Biochemist: The target is a bacterial peptidase S9 prolyl oligopeptidase catalytic domain-containing protein, possibly just one domain of it: MIIANSIGAFFTMHVLSDMPIERAHFISPVVNMENLIINMMKKANVSENELRDKGEIDTPFGEKLSWKYLRYVREHPVRWAAPTHILYGAKDNLTSFKIISEFAHQIGATLTVMKNGEHRFHTEEQMRFLDNWLQSFTGSKLSVK

The starting design is a 64-residue minibinder: MLDPLMKRKRKYLKNEYDVYSMENPKSGFYVIVVAKNGKAKKIIEKFAKKVEKKFGLKPKVEKL

The predicted pose of the binder on its target:
């Protein structure tokens, strides 16, 4: 079983796709990394040709753009087949509901939406929701507290 | 950063389960691997090496 959030879910799907995984739980997963990178390039005013020629470019928001990373993402589309459950916050500012719902349908994942959930589940209400959600899939009688 | 509640959930897993985490404080992601018979360590260490090689991150690995 794997539990991952955000870009951790992206790494899981690309690195562990060949493994027999019983179950995955993704919290606010990044499911379209190419689009995220392209949007960062636009924000930094970096063309694709410039990134290819330089290989790596620092941005003013502390992130580094990498040509090898963009190529890897384009050349290795996600092929995730494990039984998967997704928790998505309706207020997520990185991934639209359209993108996550289409992805969940594509891979056959369940999709749970928290109305007041954000990209990072961090408030007391959000953490309680996350805990209850995780417990609903376990065969064990885990206590929240 | 891992939620302390996730560390507490380790207590309720069967003794045959192995639980390892990988996190990167700078990017804020985490991954938790739960497997039987000591397999979680091998999986997450390979995973962390591939993440570093392919994506340039140095995630922290911890047994839970």
């Amino acid at each position: 079983m794997i539990i991952a959030n955000s870009i951790g879910a992206f790494f899981t799907m690309h690195v562990l796709s060949d493994m027999p995984i019983e179950r995955a739980h993704f919290i606010s997963p990044v499911v379209n990394m190419e689009n995220l990178i392209i949007n960062m390039m636009k924000k930094a005013n970096v063309s694709e040709n410039e990134l290819r020629d330089k290989g790596e470019i620092d941005t003013p928001f502390g992130e580094k753009l990498s040509w090898k990373y963009l190529r890897y993402v384009r050349e290795h589309p996600v092929r995730w087949a494990a039984p998967t459950h997704i928790l998505y916050g309706a207020k997520d500012n990185l991934t639209s509901f359209k993108i996550i719902s289409e992805f969940a349908h594509q891979i056959g994942a369940t999709l749970t939406v928290m109305k007041n959930g954000e990209h990072r589940f961090h408030t007391e209400e959000q953490m309680r929701f996350l805990d209850n959600w995780l417990q609903s899939f376990t065969g064990s009688k885990l206590s929240v507290k | 950063m891992l939620d302390p509640l996730m560390k507490r959930k380790r207590k309720y897993l069967k003794n045959e389960y192995d639980v390892y985490s990988m996190e990167n404080p700078k990017s804020g992601f985490y991954v938790i691997v739960v497997a039987k018979n000591g397999k979680a360590k091998k999986i997450i260490e390979k995973f962390a090496k591939k993440v570093e090689k392919k994506f340039g991150l140095k995630p922290k690995v911890e047994k839970l």

How does it sit?

Structural biologist: The structures and binding effects here, however plausible, are all computed rather than measured. The binder's second strand pairs with a target strand, making backbone hydrogen bonds from Y30, I32 and V34 to target N5, I3 and M1. Binder F29 and the second helix, including F47, V51 and F55, gather around target F11. The first helix lies against target M127, D131 and L134. Each mutant is compared with the parent sequence, meaning the best design so far.

Biochemist: Suppose I claim the L5Y, V31Y mutant is a better binder than the parent sequence. Do you agree?

Structural biologist: I disagree; it is predicted to bind far worse. On the binder's strand, V31 fits against target A4 and G8, whereas tyrosine leaves A4 and reaches F11 and T12. The ring may be too large there, though L5Y, which adds contact with target L130, could contribute.

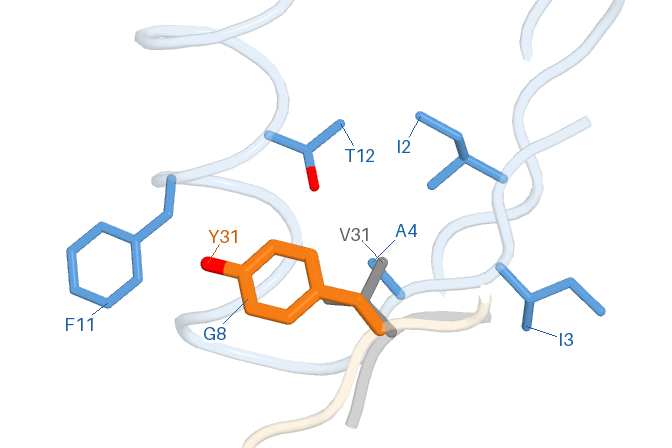
V31Y near target A4, G8, F11 and T12, with the old side chain gray, the new one orange and target residues blue. Each close-up shows one of several predicted models, with close polar atoms joined by dashes; the discussion ignores those that don't recur across predictions.

Biochemist: How do Y12M and F29S affect affinity?

Structural biologist: Predicted affinity decreases. Binder F29 covers target I7, G8 and F11, while serine only grazes that region. Losing this hydrophobic cover is the likelier cause, since binder position 12 has little contact before or after.

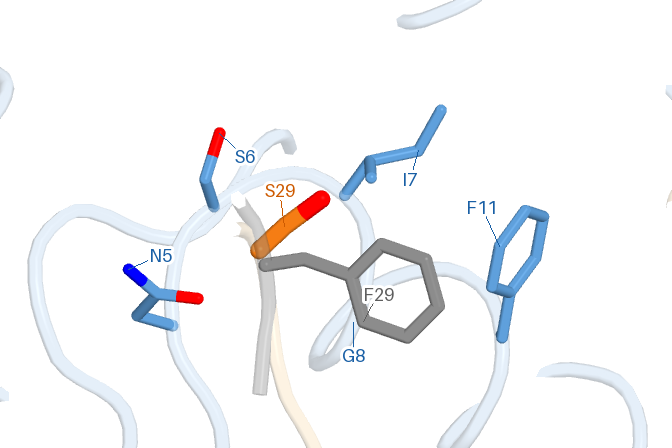
F29S beside target I7, G8 and F11.

Biochemist: What is your best estimate for R8K with K54N: stronger, weaker or preserved binding?

Structural biologist: Preserved, by this prediction. Neither residue at binder position 8 has a steady target contact. In the second helix, N54 rests against target Y72 as lysine does, so that contact seems not to need a charge.

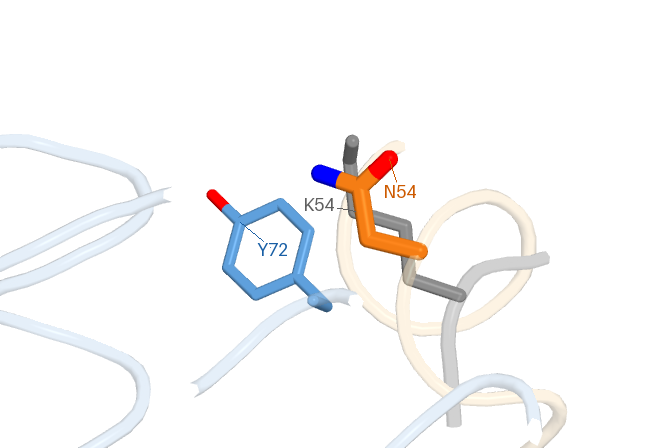
K54N beside target Y72.

Biochemist: Do S27I and I32V raise, lower or preserve binding?

Structural biologist: They are predicted to preserve it. Binder loop position 27 only brushes target I7 either way. Position 32 bonds to target I3 through its backbone, which valine can do just as isoleucine does.

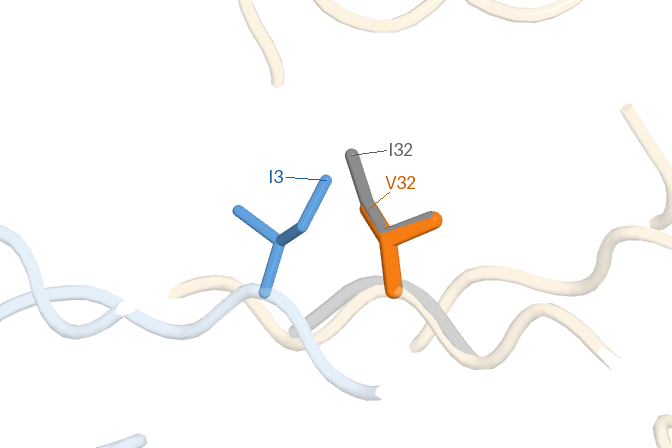
I32V beside target I3.

Biochemist: Judge the Y30F, F47L mutant. Does binding drop?

Structural biologist: No, predicted binding climbs, and this becomes the parent sequence. Without the hydroxyl, F30 keeps the strand bonds and adds nonpolar contact with target I3 and A4. The smaller L47 keeps target F11 and V15 but releases T12 and L16, and binder K46 gains a salt bridge to target D18. The helix may settle more comfortably, but neither mutation can be credited alone.

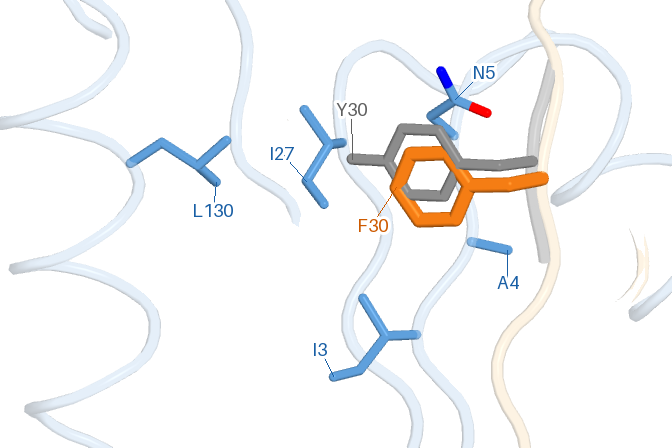
Y30F near target I3, A4 and N5.

Biochemist: If the G28Q, L47M mutant were built, would it beat the parent sequence?

Structural biologist: Probably not; it is expected to fall short. Q28 loses the backbone hydrogen bond that glycine makes to target N5. The longer M47 reaches target T12 and L16, and binder K46 loses its salt bridge. Either a loosened strand or a crowded helix could be responsible.

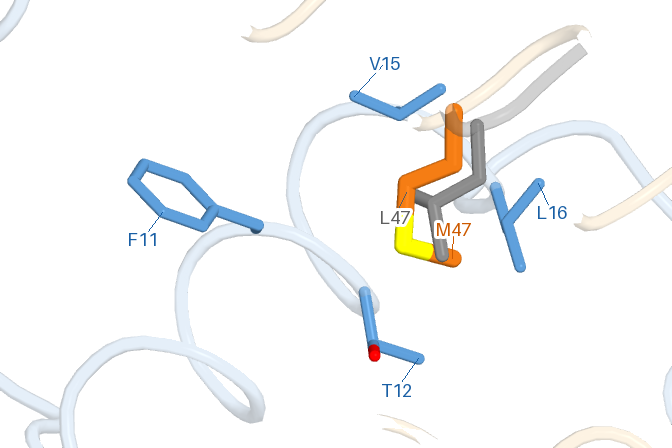
L47M among target F11, T12, V15 and L16.

Biochemist: Agree or disagree: V34A with L47H makes a better binder?

Structural biologist: Disagree; modelled binding is worse. A34 keeps its backbone bond to target M1 but gives up the packing there. H47 hydrogen-bonds to target T12, yet puts a polar ring among F11, V15 and L16, and neighboring binder K46 loses its contacts. The new bond may not repay those costs.

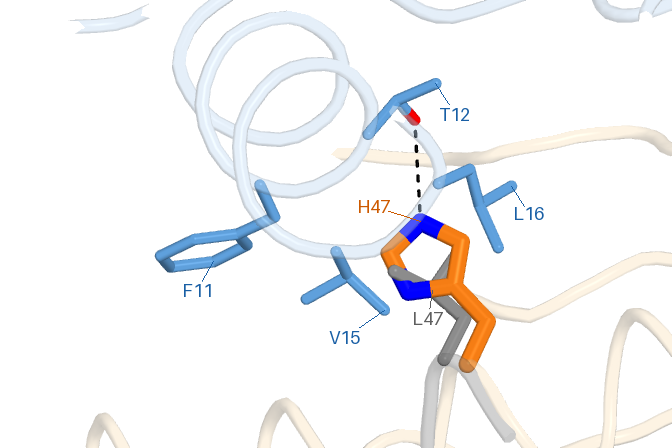
L47H among target F11, T12, V15 and L16.

Biochemist: Evaluate the effect of M1L and V31F on affinity.

Structural biologist: Computed affinity decreases sharply. Binder L1 merely skims target F121 and M127. F31 trades target A4 for F11, and binder G28 loses its bond to target N5. As with tyrosine, I suspect that a ring at 31 disturbs the seating of the strand.

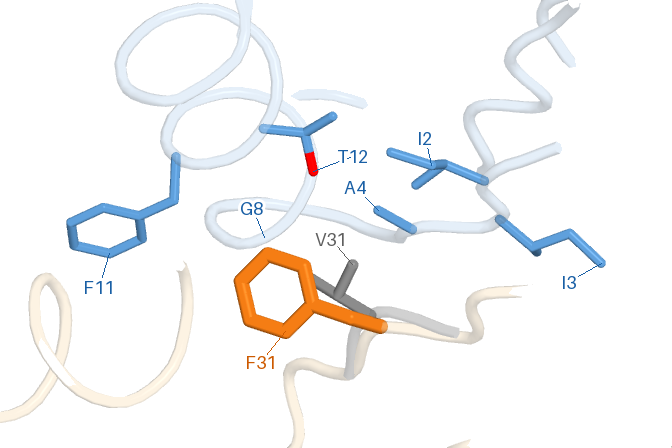
V31F near target A4, G8 and F11.

Biochemist: Would you estimate that L5P and L13D strengthen, weaken or preserve binding?

Structural biologist: They preserve it, according to the prediction. These first-helix positions lose their contacts with target M127 and L142, respectively, and the binder shifts. Proline can also disrupt a helix, so the contacts don't explain why the pair is tolerated.

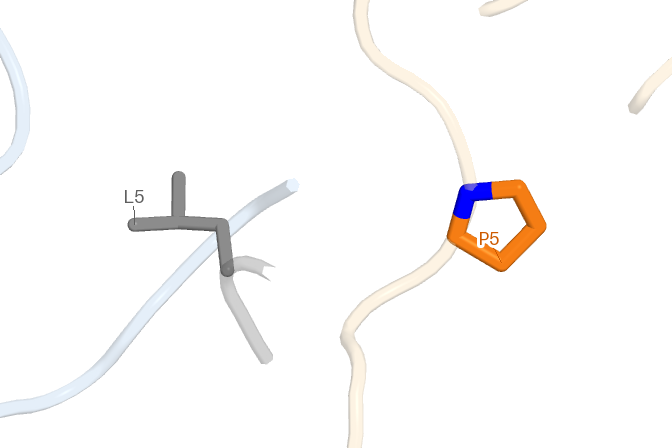
L5P, with the old binder laid onto the new pose and no target residue close enough to draw.

Biochemist: Do K9L and K53E raise binding, lower it or leave it alone?

Structural biologist: They are predicted to raise it, and both join the parent sequence. In the first helix, K9 has a salt bridge to target D131 and contact with L134; leucine exchanges these for target I3. Hydrophobic burial can be worth more than an exposed ion pair, which may apply here. Binder position 53 has no steady contact either way, but its charge reversal could still matter.

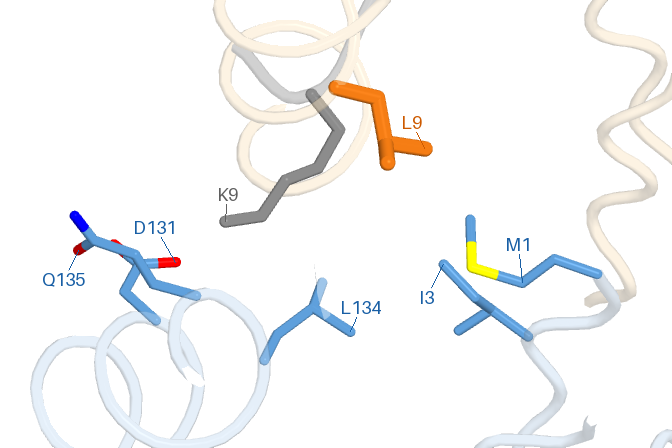
K9L near target I3, D131 and L134.

Biochemist: With V31N and K46I, does binding drop?

Structural biologist: No, predicted binding holds steady. Asparagine is close to valine in size and hydrogen-bonds to target T12 and the backbone of G8, so its polar group finds partners. I46 loses the salt bridge to target D18 and most of lysine's packing. Either both mutations are mild or they offset each other.

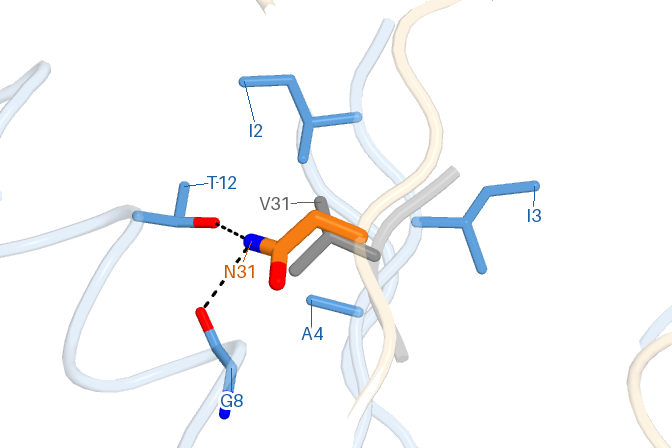
V31N near target A4, G8 and T12.

Biochemist: Would a P4E, V31L mutant outdo the parent sequence?

Structural biologist: Probably not; it is expected to bind less well. Binder position 4 touches target M127 either way. L31 keeps target A4 but loses G8, while binder G28 and F30 also lose contacts. Even one extra carbon at 31 may push the strand out of place.

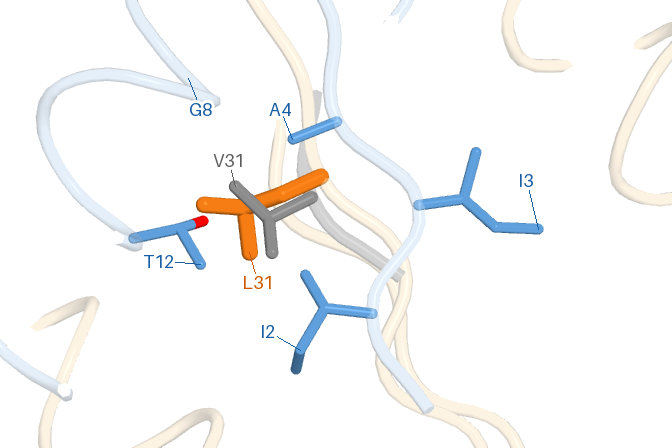
V31L near target A4, G8 and T12.

Biochemist: Say I claim that F30Y with L47Y improves on the parent sequence. Do you agree?

Structural biologist: No; it is predicted to bind far worse. Y30 gives up target I3 and A4. Y47 hydrogen-bonds to target G8 and T12, but binder K46 loses target V15 and D18. A bulky ring may be wedging the helix away despite the new bonds, though both tyrosines could share the blame.

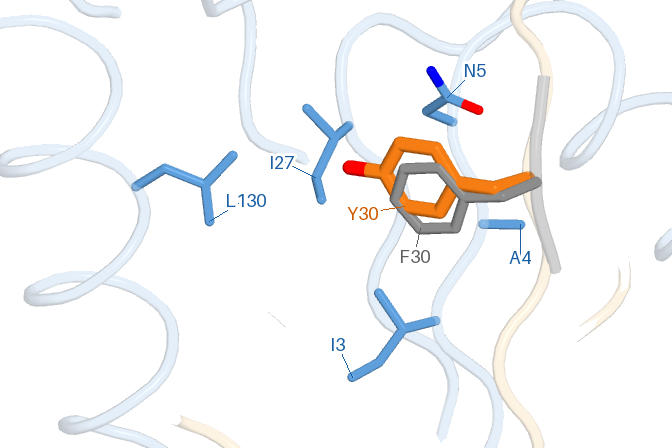
F30Y near target I3, A4, N5 and L130.

Biochemist: What do M1I and V31M do to affinity?

Structural biologist: Modelled affinity decreases. The binder's M1 touches target N5, I27, M127 and L130, whereas isoleucine meets R120 instead. M31 keeps target A4 and G8 and extends to F11, which binder L47 then loses. Crowding at 31 is plausible, as is a cost from the lost terminal contacts.

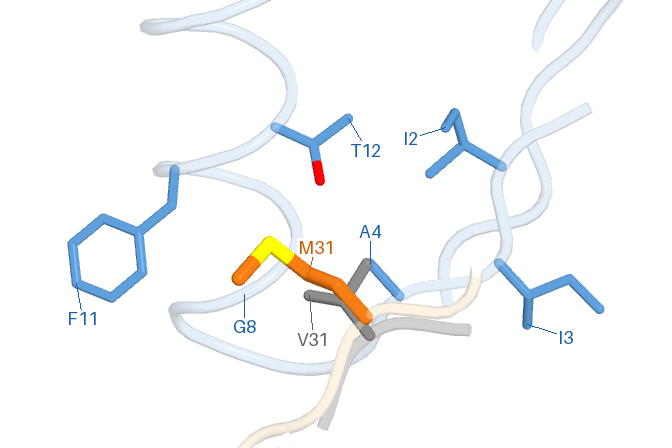
V31M near target A4, G8, F11 and T12.

Biochemist: What is your best estimate of binding with F30Y and V33F?

Structural biologist: It weakens greatly, by this prediction. Y30 loses target I3. Farther along the strand, F33 presses against target I2 and I21 where valine makes only light contact, and binder K46 loses target V15 and D18. The hydroxyl, the added bulk or both may spoil the fit.

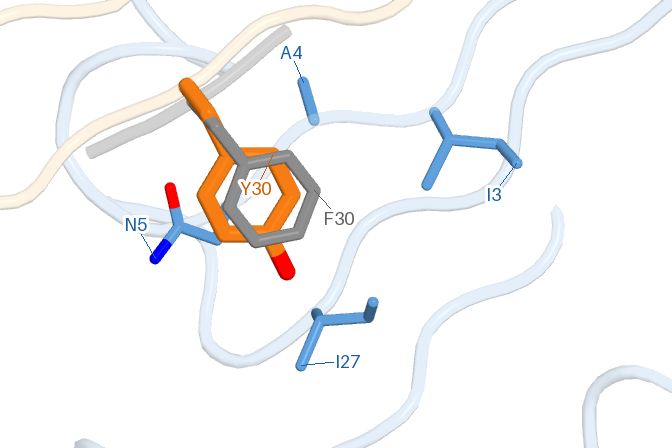
F30Y near target I3, A4, N5 and I27.

Biochemist: Is binding raised, lowered or preserved by Y12H and F30N?

Structural biologist: It is predicted to be preserved. H12 loses tyrosine's hydrogen bond to target Q135. N30 loses the ring's packing but keeps the backbone bonds to target N5. That suggests position 30 works mainly through its backbone and doesn't require a ring.

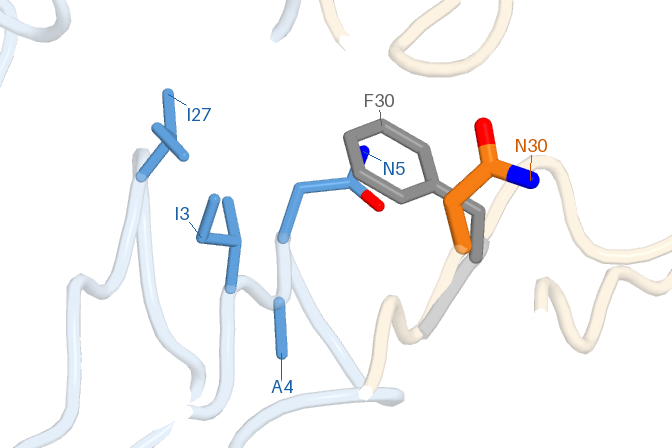
F30N near target I3, A4 and N5.

Biochemist: Judge F29N with V31Y. Does binding fall?

Structural biologist: Yes, predicted binding falls steeply. N29 loses the cover over target I7, G8 and F11, and Y31 leaves target A4 and G8 for N5. Binder G28 and F30 lose contacts too. This fits a need for hydrophobic surface at 29 and little room at 31.

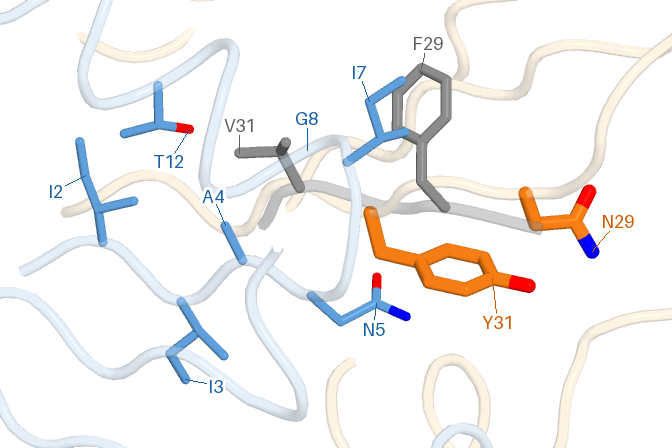
V31Y and F29N near target A4, N5, I7 and G8.

Biochemist: Assuming the G28D, F30V mutant were built, would it beat the parent sequence?

Structural biologist: Most likely, yes; it is predicted to bind better, and both mutations are kept. Both positions retain their backbone bonds to target N5, although V30 lacks the ring's packing. Binder L5, Y12 and L13 gain contacts with target I27, D131 and T138, respectively. Valine suits strands and may leave the first helix room to settle, but its effect can't be separated from that of D28.

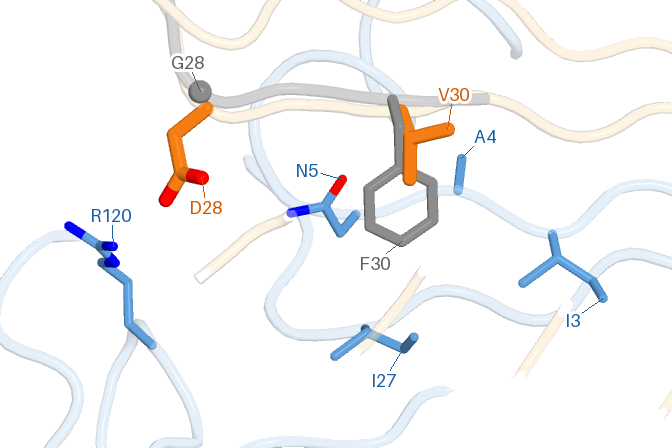
F30V and G28D near target I3, N5, I27 and R120.

Biochemist: Which design is best overall?

Structural biologist: The one carrying K9L, G28D, Y30V, F47L and K53E, which is predicted to bind far better than the start and has a confidently modelled interface: MLDPLMKRLRKYLKNEYDVYSMENPKSDFVVIVVAKNGKAKKIIEKLAKKVEEKFGLKPKVEKL

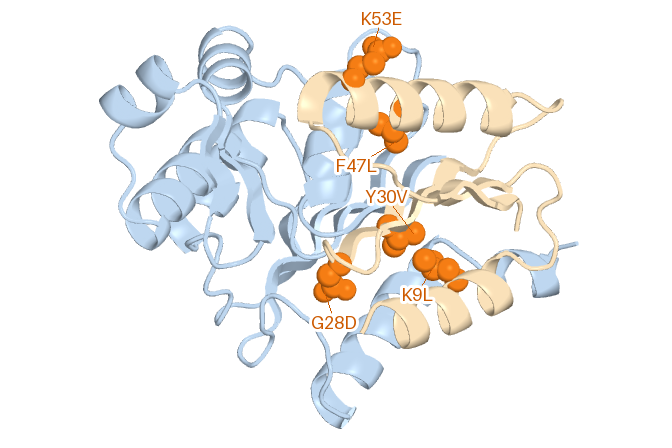
The whole final complex, with the target pale blue, the binder pale orange and side chains that differ from the start as orange spheres.

Biochemist: So what does this target want from a binder?

Structural biologist: The predictions favor a strand whose backbone at 30, 32 and 34 pairs with target N5, I3 and M1, together with hydrophobic cover around target F11 from binder F29, L47, V51, F55 and L57.

Since the mutations come in pairs, individual preferences are inferences. Position 29 does best with its aromatic ring. Position 31, facing target A4 and G8, needs a compact side chain such as valine, with asparagine tolerated. Position 30 is more permissive, and does best as valine alongside D28. Leucine suits 47, where it touches target F11 and V15 without reaching T12. On the first helix, leucine at 9 against target I3 is favored, at least together with E53.

The predictions argue against small polar residues at 29, tyrosine at 30, rings or methionine at 47, and leucine, methionine or especially an aromatic ring at 31. At 31 and 47, a side chain that fits appears to be worth more than one that reaches more of the target.